# An antibody Fv against an Alistipes head-tail connector protein

A phenylalanine in the target's N-terminal loop was the only aromatic residue of this site. Around it lay exposed backbone, small hydrophobic patches on helices and a scattering of charges. The target was a head-tail connector protein from an uncultured Alistipes sp., possibly one domain of it.

Target sequence: MMETPTPAFVTLTQLKRQCNVDYDDDDETLLAMGAAAEDTVIRMTNRPVAELVEAGDGRLPASLAQAVLILAGGFYAKREPDATLADVEWLIRPWQAI

Starting Fv: VH: EVQLVESGGGLVQPGKSLKLSCEASGFISKYTQDHWVRQAPGRGLESVAYILGNAELIKYADAVKGRFTVSRDNAKNLLFLQMNILKSEDTAMYYCARPRGEIYYWGQGTMVTVSS VL: DIQMTQSPSSLPASLGDRVTINCQASQDIDGYLNWYQQKPGKAPKLLIYYADNLEDGVPSRFSGSGSGRDSSFTISSLESEDIGSYYCQQGYILRMTFGPGTKLEIK

All structures and effects described here came from computation, and none was confirmed by experiment. Heavy- and light-chain residues carry the prefixes H: and L:, and target residues carry none. Numbering runs sequentially along each chain and follows no antibody scheme.

In the starting model, CDR-H3 reached E3, T6, E28 and the T11–T13 stretch. CDR-H1 touched the N-terminal loop and D39, CDR-H2 lay against V49, A50 and V53, and L:L94 rested on the phenylalanine, F9. Each step was compared with the working design, the best found up to that point.

## H:E56->G

H:E56->G left predicted binding essentially unchanged. The CDR-H2 glutamate had packed against V49, whereas glycine only grazed A50. A charged side chain beside a hydrophobic residue, with no salt bridge of its own, probably had little to contribute. The starting Fv remained the working design.

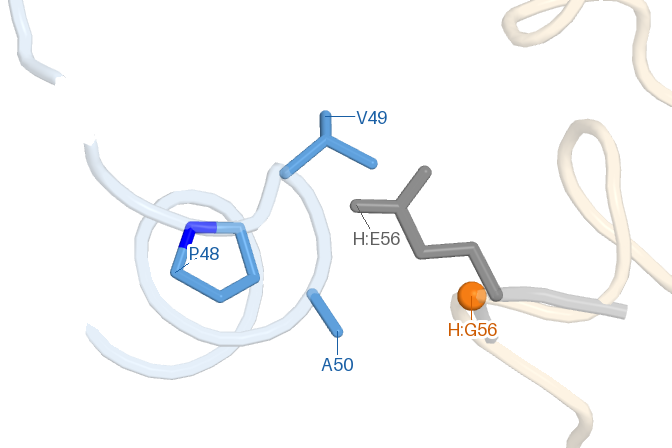
H:E56->G near P48, V49 and A50, with the old side chain gray, the new residue orange and target residues blue. Throughout, dashed lines are the polar contacts of just the one model drawn; the text goes by what most predictions agree on, which may be fewer bonds.

## H:R100->G/L:Y50->K

The pair H:R100->G/L:Y50->K brought a large predicted loss and was discarded. The CDR-H3 arginine had packed on E3 and T6 and formed salt bridges with E3 and E28, while the CDR-L2 tyrosine had leaned on T13. The variant could not be placed reliably on the target. Losing the arginine's side chain was a plausible cause, but neither substitution was tested alone.

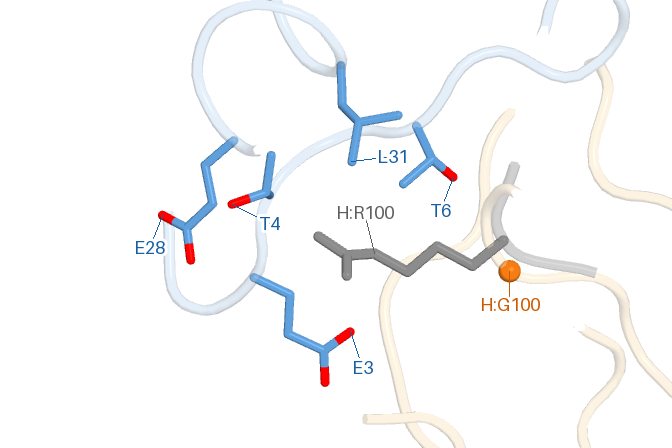
H:R100->G with E3, T4, T6, E28 and L31.

## H:G101->Q

Predicted binding held roughly level after H:G101->Q. Where glycine had only brushed P7, glutamine hydrogen-bonded to the backbone of P7 and L12 and packed on T11 and L31. Its CDR-H3 neighbors gave ground, however: H:R100 left T6, and H:E102 lost its bonds to the L12 and T13 backbone. The new contacts apparently just replaced old ones, and glycine stayed.

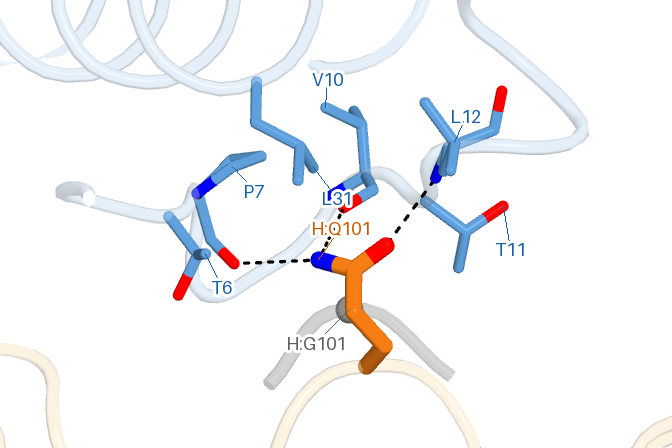
H:G101->Q among P7, T11, L12 and L31.

## H:E102->D

H:E102->D gave a predicted gain and entered the working design. Like glutamate, aspartate hydrogen-bonded to the backbone of L12 and T13 and to the T13 side chain, but its packing shifted from T11 to L12 and T13. Elsewhere, H:Y31 lost a hydrogen bond to D39.

L12 and T13 begin a helix, where backbone NH groups typically lack partners and welcome a carboxylate. The shorter acid may have made the same bonds with less flexibility to give up.

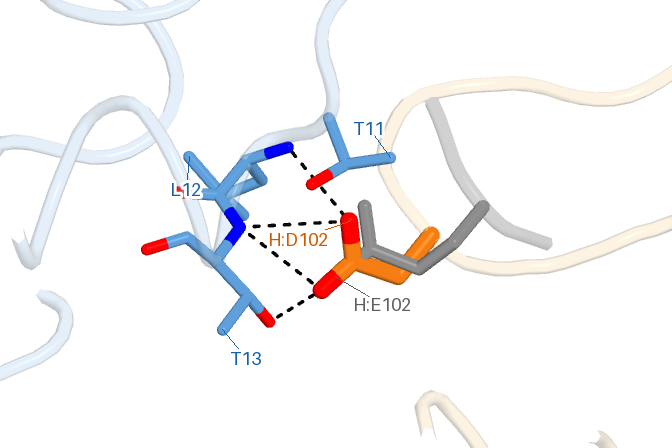
H:E102->D beside T11, L12 and T13.

## H:R100->H/H:D102->S

With H:R100->H/H:D102->S, predicted binding was far weaker, and the pair was dropped. In the working design, the arginine bonded to the T4 backbone, packed on T6 and paired with E28, while the aspartate held the helix start. No dependable binding mode emerged once both charges were gone, and this step could not divide the loss between them.

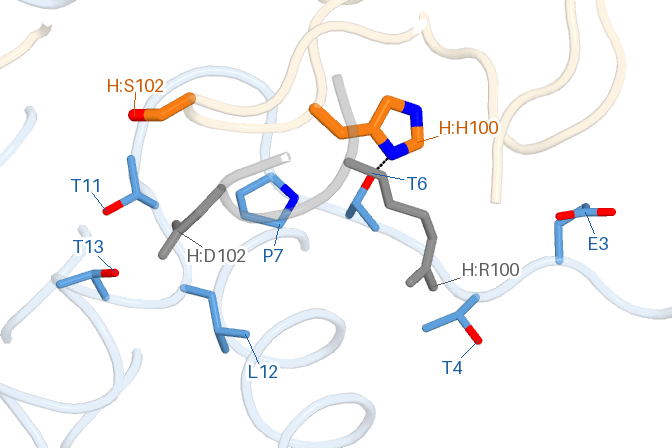
H:R100->H/H:D102->S with T4, T6, T11, L12 and T13.

## H:L52->N

The H:L52->N variant was predicted to bind much more weakly, so leucine was retained. This CDR-H2 residue had packed on V49, and with asparagine the complex had no well-defined arrangement. The two side chains are similar in size, which suggested that a polar amide was poorly suited to this hydrophobic spot.

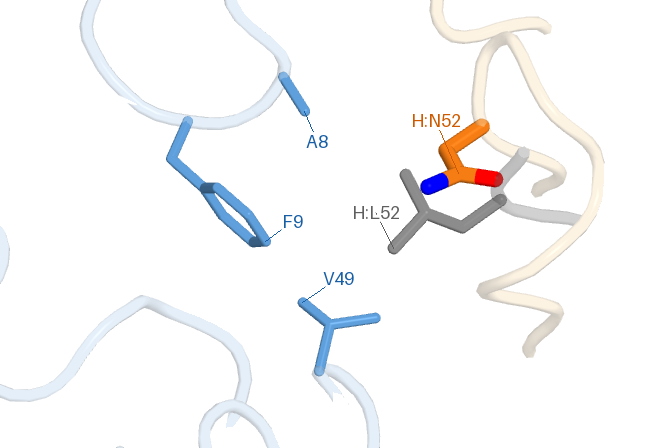
H:L52->N near A8, F9 and V49.

## H:D102->S

On its own, H:D102->S caused a large predicted loss and was rejected. Aspartate's bonds to L12 and T13 gave way to a complex too uncertain to interpret. Serine can accept hydrogen bonds, but a short, neutral hydroxyl probably could not stand in for two charged oxygens. This substitution was therefore enough to explain the earlier loss in combination with H:R100->H, leaving histidine's own effect unknown.

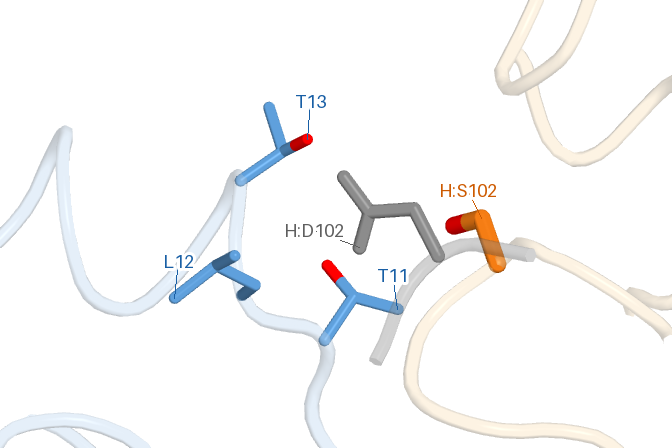
H:D102->S beside T11, L12 and T13.

## H:D102->M/L:I93->R

Predicted binding fell sharply with H:D102->M/L:I93->R, and the working design stood. The aspartate had engaged L12 and T13, and the CDR-L3 isoleucine had packed on G58; the variant found no trustworthy placement. Methionine lacks the carboxylate, so the result agreed with that for serine, although an arginine introduced near the target's R59 might also have contributed.

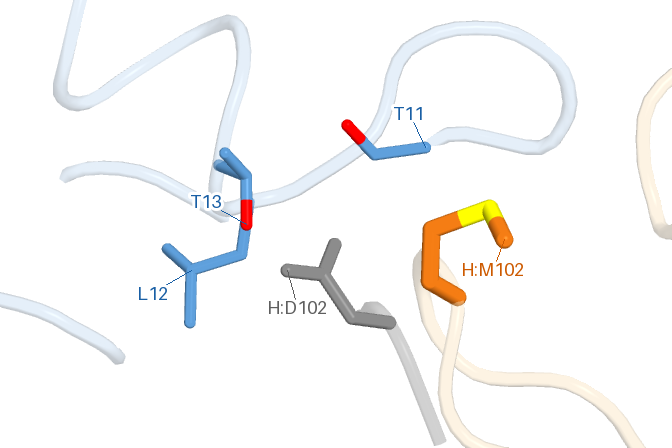
H:D102->M with T11, L12 and T13, the variant overlaid on the earlier design's pose.

## H:L52->H

H:L52->H produced a large predicted loss and was set aside. Leucine's contact with V49 was again exchanged for an unresolved complex. Histidine offered bulk, but in a flat, polar ring. Taken with asparagine, it suggested that the position needed an aliphatic surface.

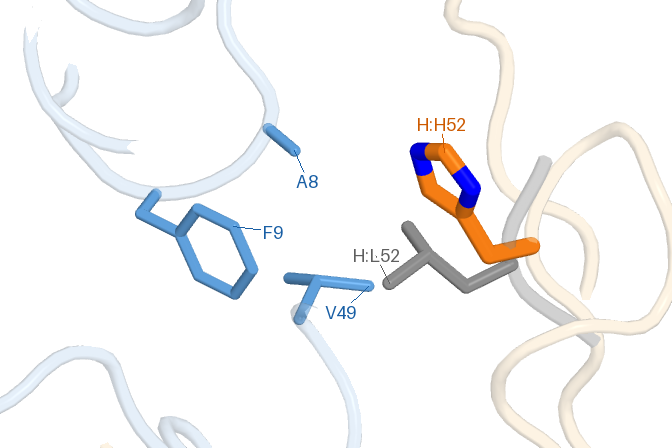
H:L52->H near A8, F9 and V49, the variant overlaid on the earlier design's pose.

## H:F27->M/H:L57->P

The double substitution H:F27->M/H:L57->P was predicted to bind far more weakly and was not kept. In CDR-H1, methionine preserved phenylalanine's contact with E3 but lost P5. In CDR-H2, proline made no lasting contact where leucine had covered A50 and V53. New packing of L:Y32 on Q14 did not compensate. Proline may also have distorted its loop, but the two effects were not separated.

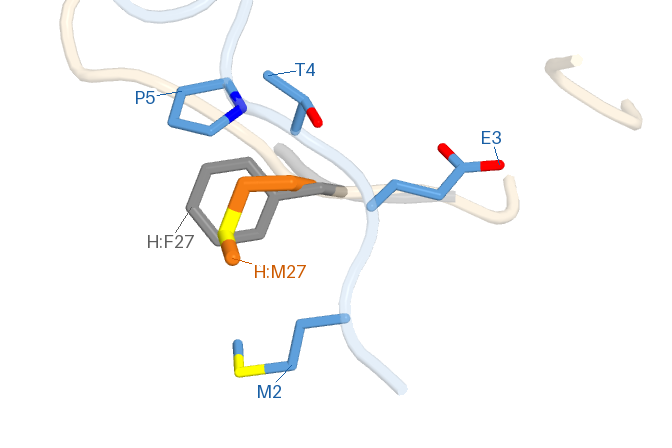
H:F27->M with M2, E3, T4 and P5.

## H:G26->K

H:G26->K made no appreciable difference to predicted binding. Lysine packed against E3, which the CDR-H1 glycine had scarcely reached, but formed no salt bridge despite the opposite charges. Meanwhile H:F27 slipped off P5. One peripheral contact seemed to have been traded for another, and the substitution was not carried forward.

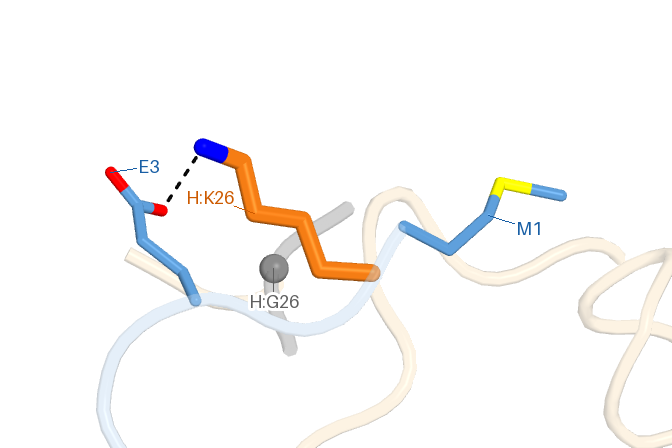
H:G26->K near M1 and E3.

## H:R100->Y

Predicted binding was stronger with H:R100->Y, which joined H:D102 in the working design. Tyrosine kept the hydrogen bond to the T4 backbone and the packing on T6, gave up the E28 salt bridge and added packing on L31. The H:G101 backbone also bonded to T6, and L:Y50 reached R17.

The positive charge was thus dispensable. A ring that could cover L31 while still offering a hydrogen bond apparently suited this partly hydrophobic surface better.

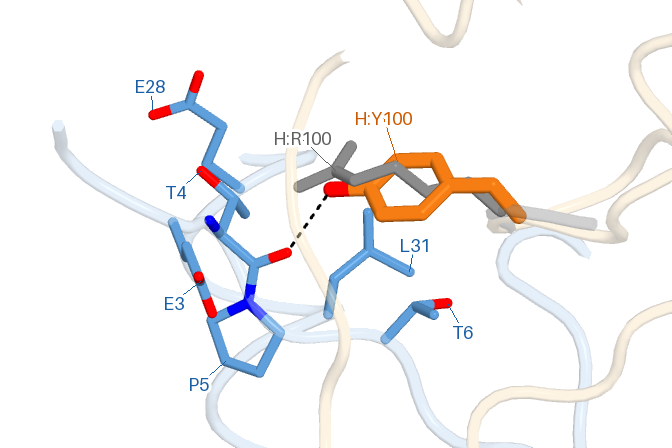
H:R100->Y among T4, T6, E28 and L31.

## L:I93->Q

L:I93->Q was about neutral for predicted binding, and isoleucine stayed. Glutamine retained the packing on G58 and added a hydrogen bond to the D57 backbone, while L:Y32 gained contact with Q14. A bond to an exposed loop often only replaces one to water, which may be why it earned nothing here.

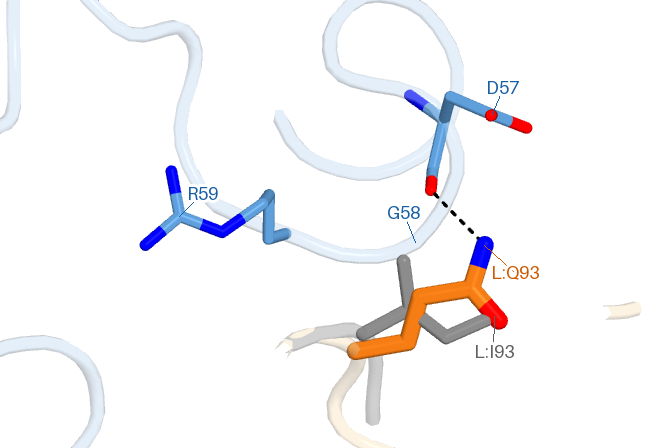
L:I93->Q beside D57, G58 and R59.

## L:D52->Q

No clear predicted gain or loss followed L:D52->Q, and it was not adopted. Both aspartate and glutamine at this CDR-L2 position lay at the very edge of R17. The acid had formed no salt bridge, so removing its charge presumably cost little.

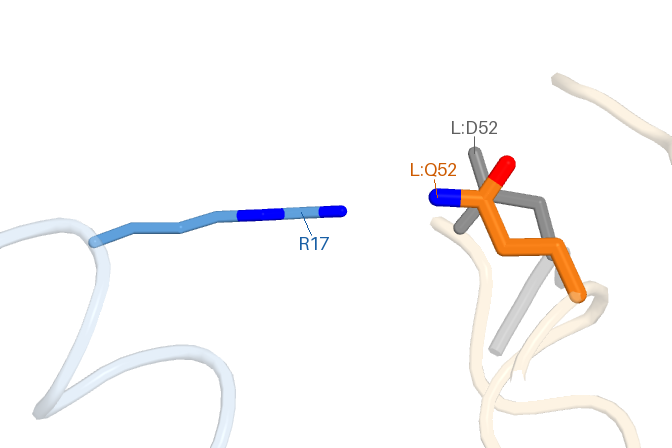
L:D52->Q near R17.

## H:Y31->Q/L:Y32->E

The H:Y31->Q/L:Y32->E variant was predicted to bind more tightly and became the working design. In CDR-H1, tyrosine's packing on I42 and V49 gave way to a glutamine that packed on A35 and hydrogen-bonded to its backbone and to E38. In CDR-L1, glutamate formed a salt bridge with R59 in place of tyrosine's packing on T11 and bond to Q14.

The surroundings shifted too. H:L52 moved from V49 to A8 and F9, H:F27 added T4, H:E56 left V49, and H:D102 stopped packing on T13. Better polar pairing and this reseating could both have helped, and neither substitution could be credited separately.

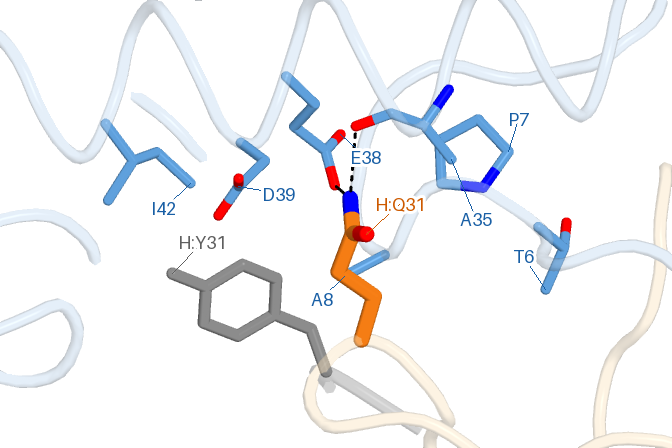
H:Y31->Q with A35, E38, D39 and I42.

## H:L52->T

A large predicted loss followed H:L52->T, and leucine again remained. It had been packing on A8 and F9, whereas the shorter threonine hardly reached A8. H:F27 also lost E3, T4 and P5, a change not made good by H:I28 meeting E3 and T4 or by H:Q33 bonding to the P7 backbone. All three replacements for leucine were more polar, consistent with a need for hydrophobic packing that may also have positioned CDR-H1.

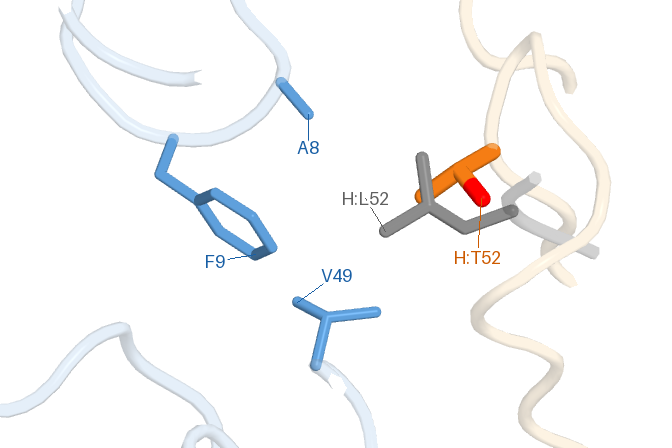
H:L52->T near A8, F9 and V49.

## H:L57->A

Predicted binding was much the same with H:L57->A, which was not taken forward. Alanine kept A50 but no longer reached V53; H:Y100 lost a bond to T4, and L:I93 gained packing on R59. Leucine's bulk thus seemed optional. The earlier loss with H:F27->M/H:L57->P may instead have come from proline's backbone constraint or from the methionine, though the working design had changed in between.

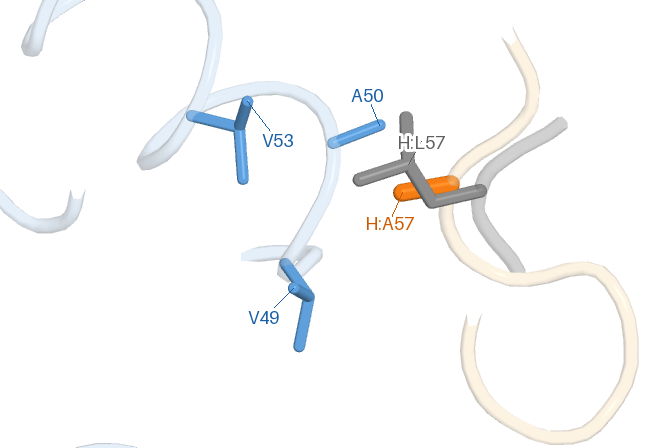
H:L57->A beside V49, A50 and V53.

## H:Y100->R/H:D102->E

Restoring the original CDR-H3 residues through H:Y100->R/H:D102->E gave a predicted loss, so tyrosine and aspartate were kept. Arginine preserved the contacts with T4 and T6 and regained E28, but lacked tyrosine's packing on M2 and L31. Glutamate maintained the bonds to L12 and T13 and added packing on T11. L:E32 bonded to Q14, while L:D56 came near the like-charged D24. The joint result agreed with the separate gains seen earlier at both positions.

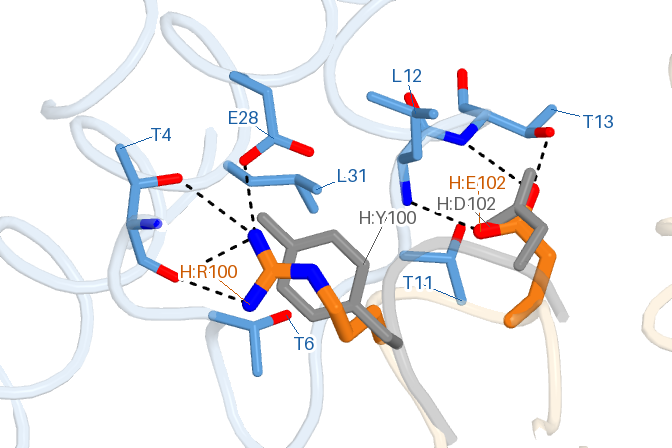
H:Y100->R/H:D102->E with T4, T6, L12, T13, E28 and L31.

## What the predictions favored at this site

The best design overall carried H:Y31->Q/H:R100->Y/H:E102->D/L:Y32->E. Its interface was modelled with confidence, and it was predicted to bind far more tightly than the starting Fv.

Final Fv: VH: EVQLVESGGGLVQPGKSLKLSCEASGFISKQTQDHWVRQAPGRGLESVAYILGNAELIKYADAVKGRFTVSRDNAKNLLFLQMNILKSEDTAMYYCARPYGDIYYWGQGTMVTVSS VL: DIQMTQSPSSLPASLGDRVTINCQASQDIDGELNWYQQKPGKAPKLLIYYADNLEDGVPSRFSGSGSGRDSSFTISSLESEDIGSYYCQQGYILRMTFGPGTKLEIK

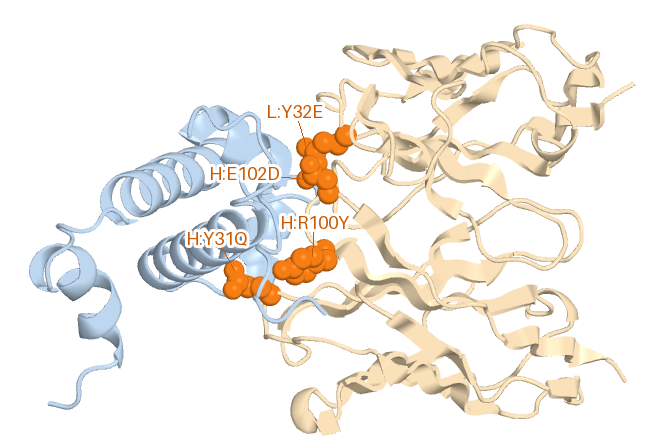
The whole final complex, with the target pale blue, the binder pale orange and side chains that differ from the start as orange spheres.

The predictions favored a carboxylate at H:102 against L12 and T13, preferably aspartate, and the hydrophobic leucine at H:52 against A8 and F9. At H:100 they preferred tyrosine, which combined bonds to T4 with packing on M2, T6 and L31. An amide at H:31 facing A35 and E38 and an acid at L:32 facing R59 were favored as a pair. H:F27 on the N-terminal loop and L:L94 on F9 and V53 also formed part of the interface, though neither was tested alone.

The substitutions tried singly at H:26, H:56, H:57, H:101, L:52 and L:93 mattered little, even when they added contacts. The clearest things to avoid, by these predictions, were polar side chains at H:52 and loss of the acid at H:102. Glycine at H:100 and proline at H:57 also deserved caution, although each was seen only alongside another substitution.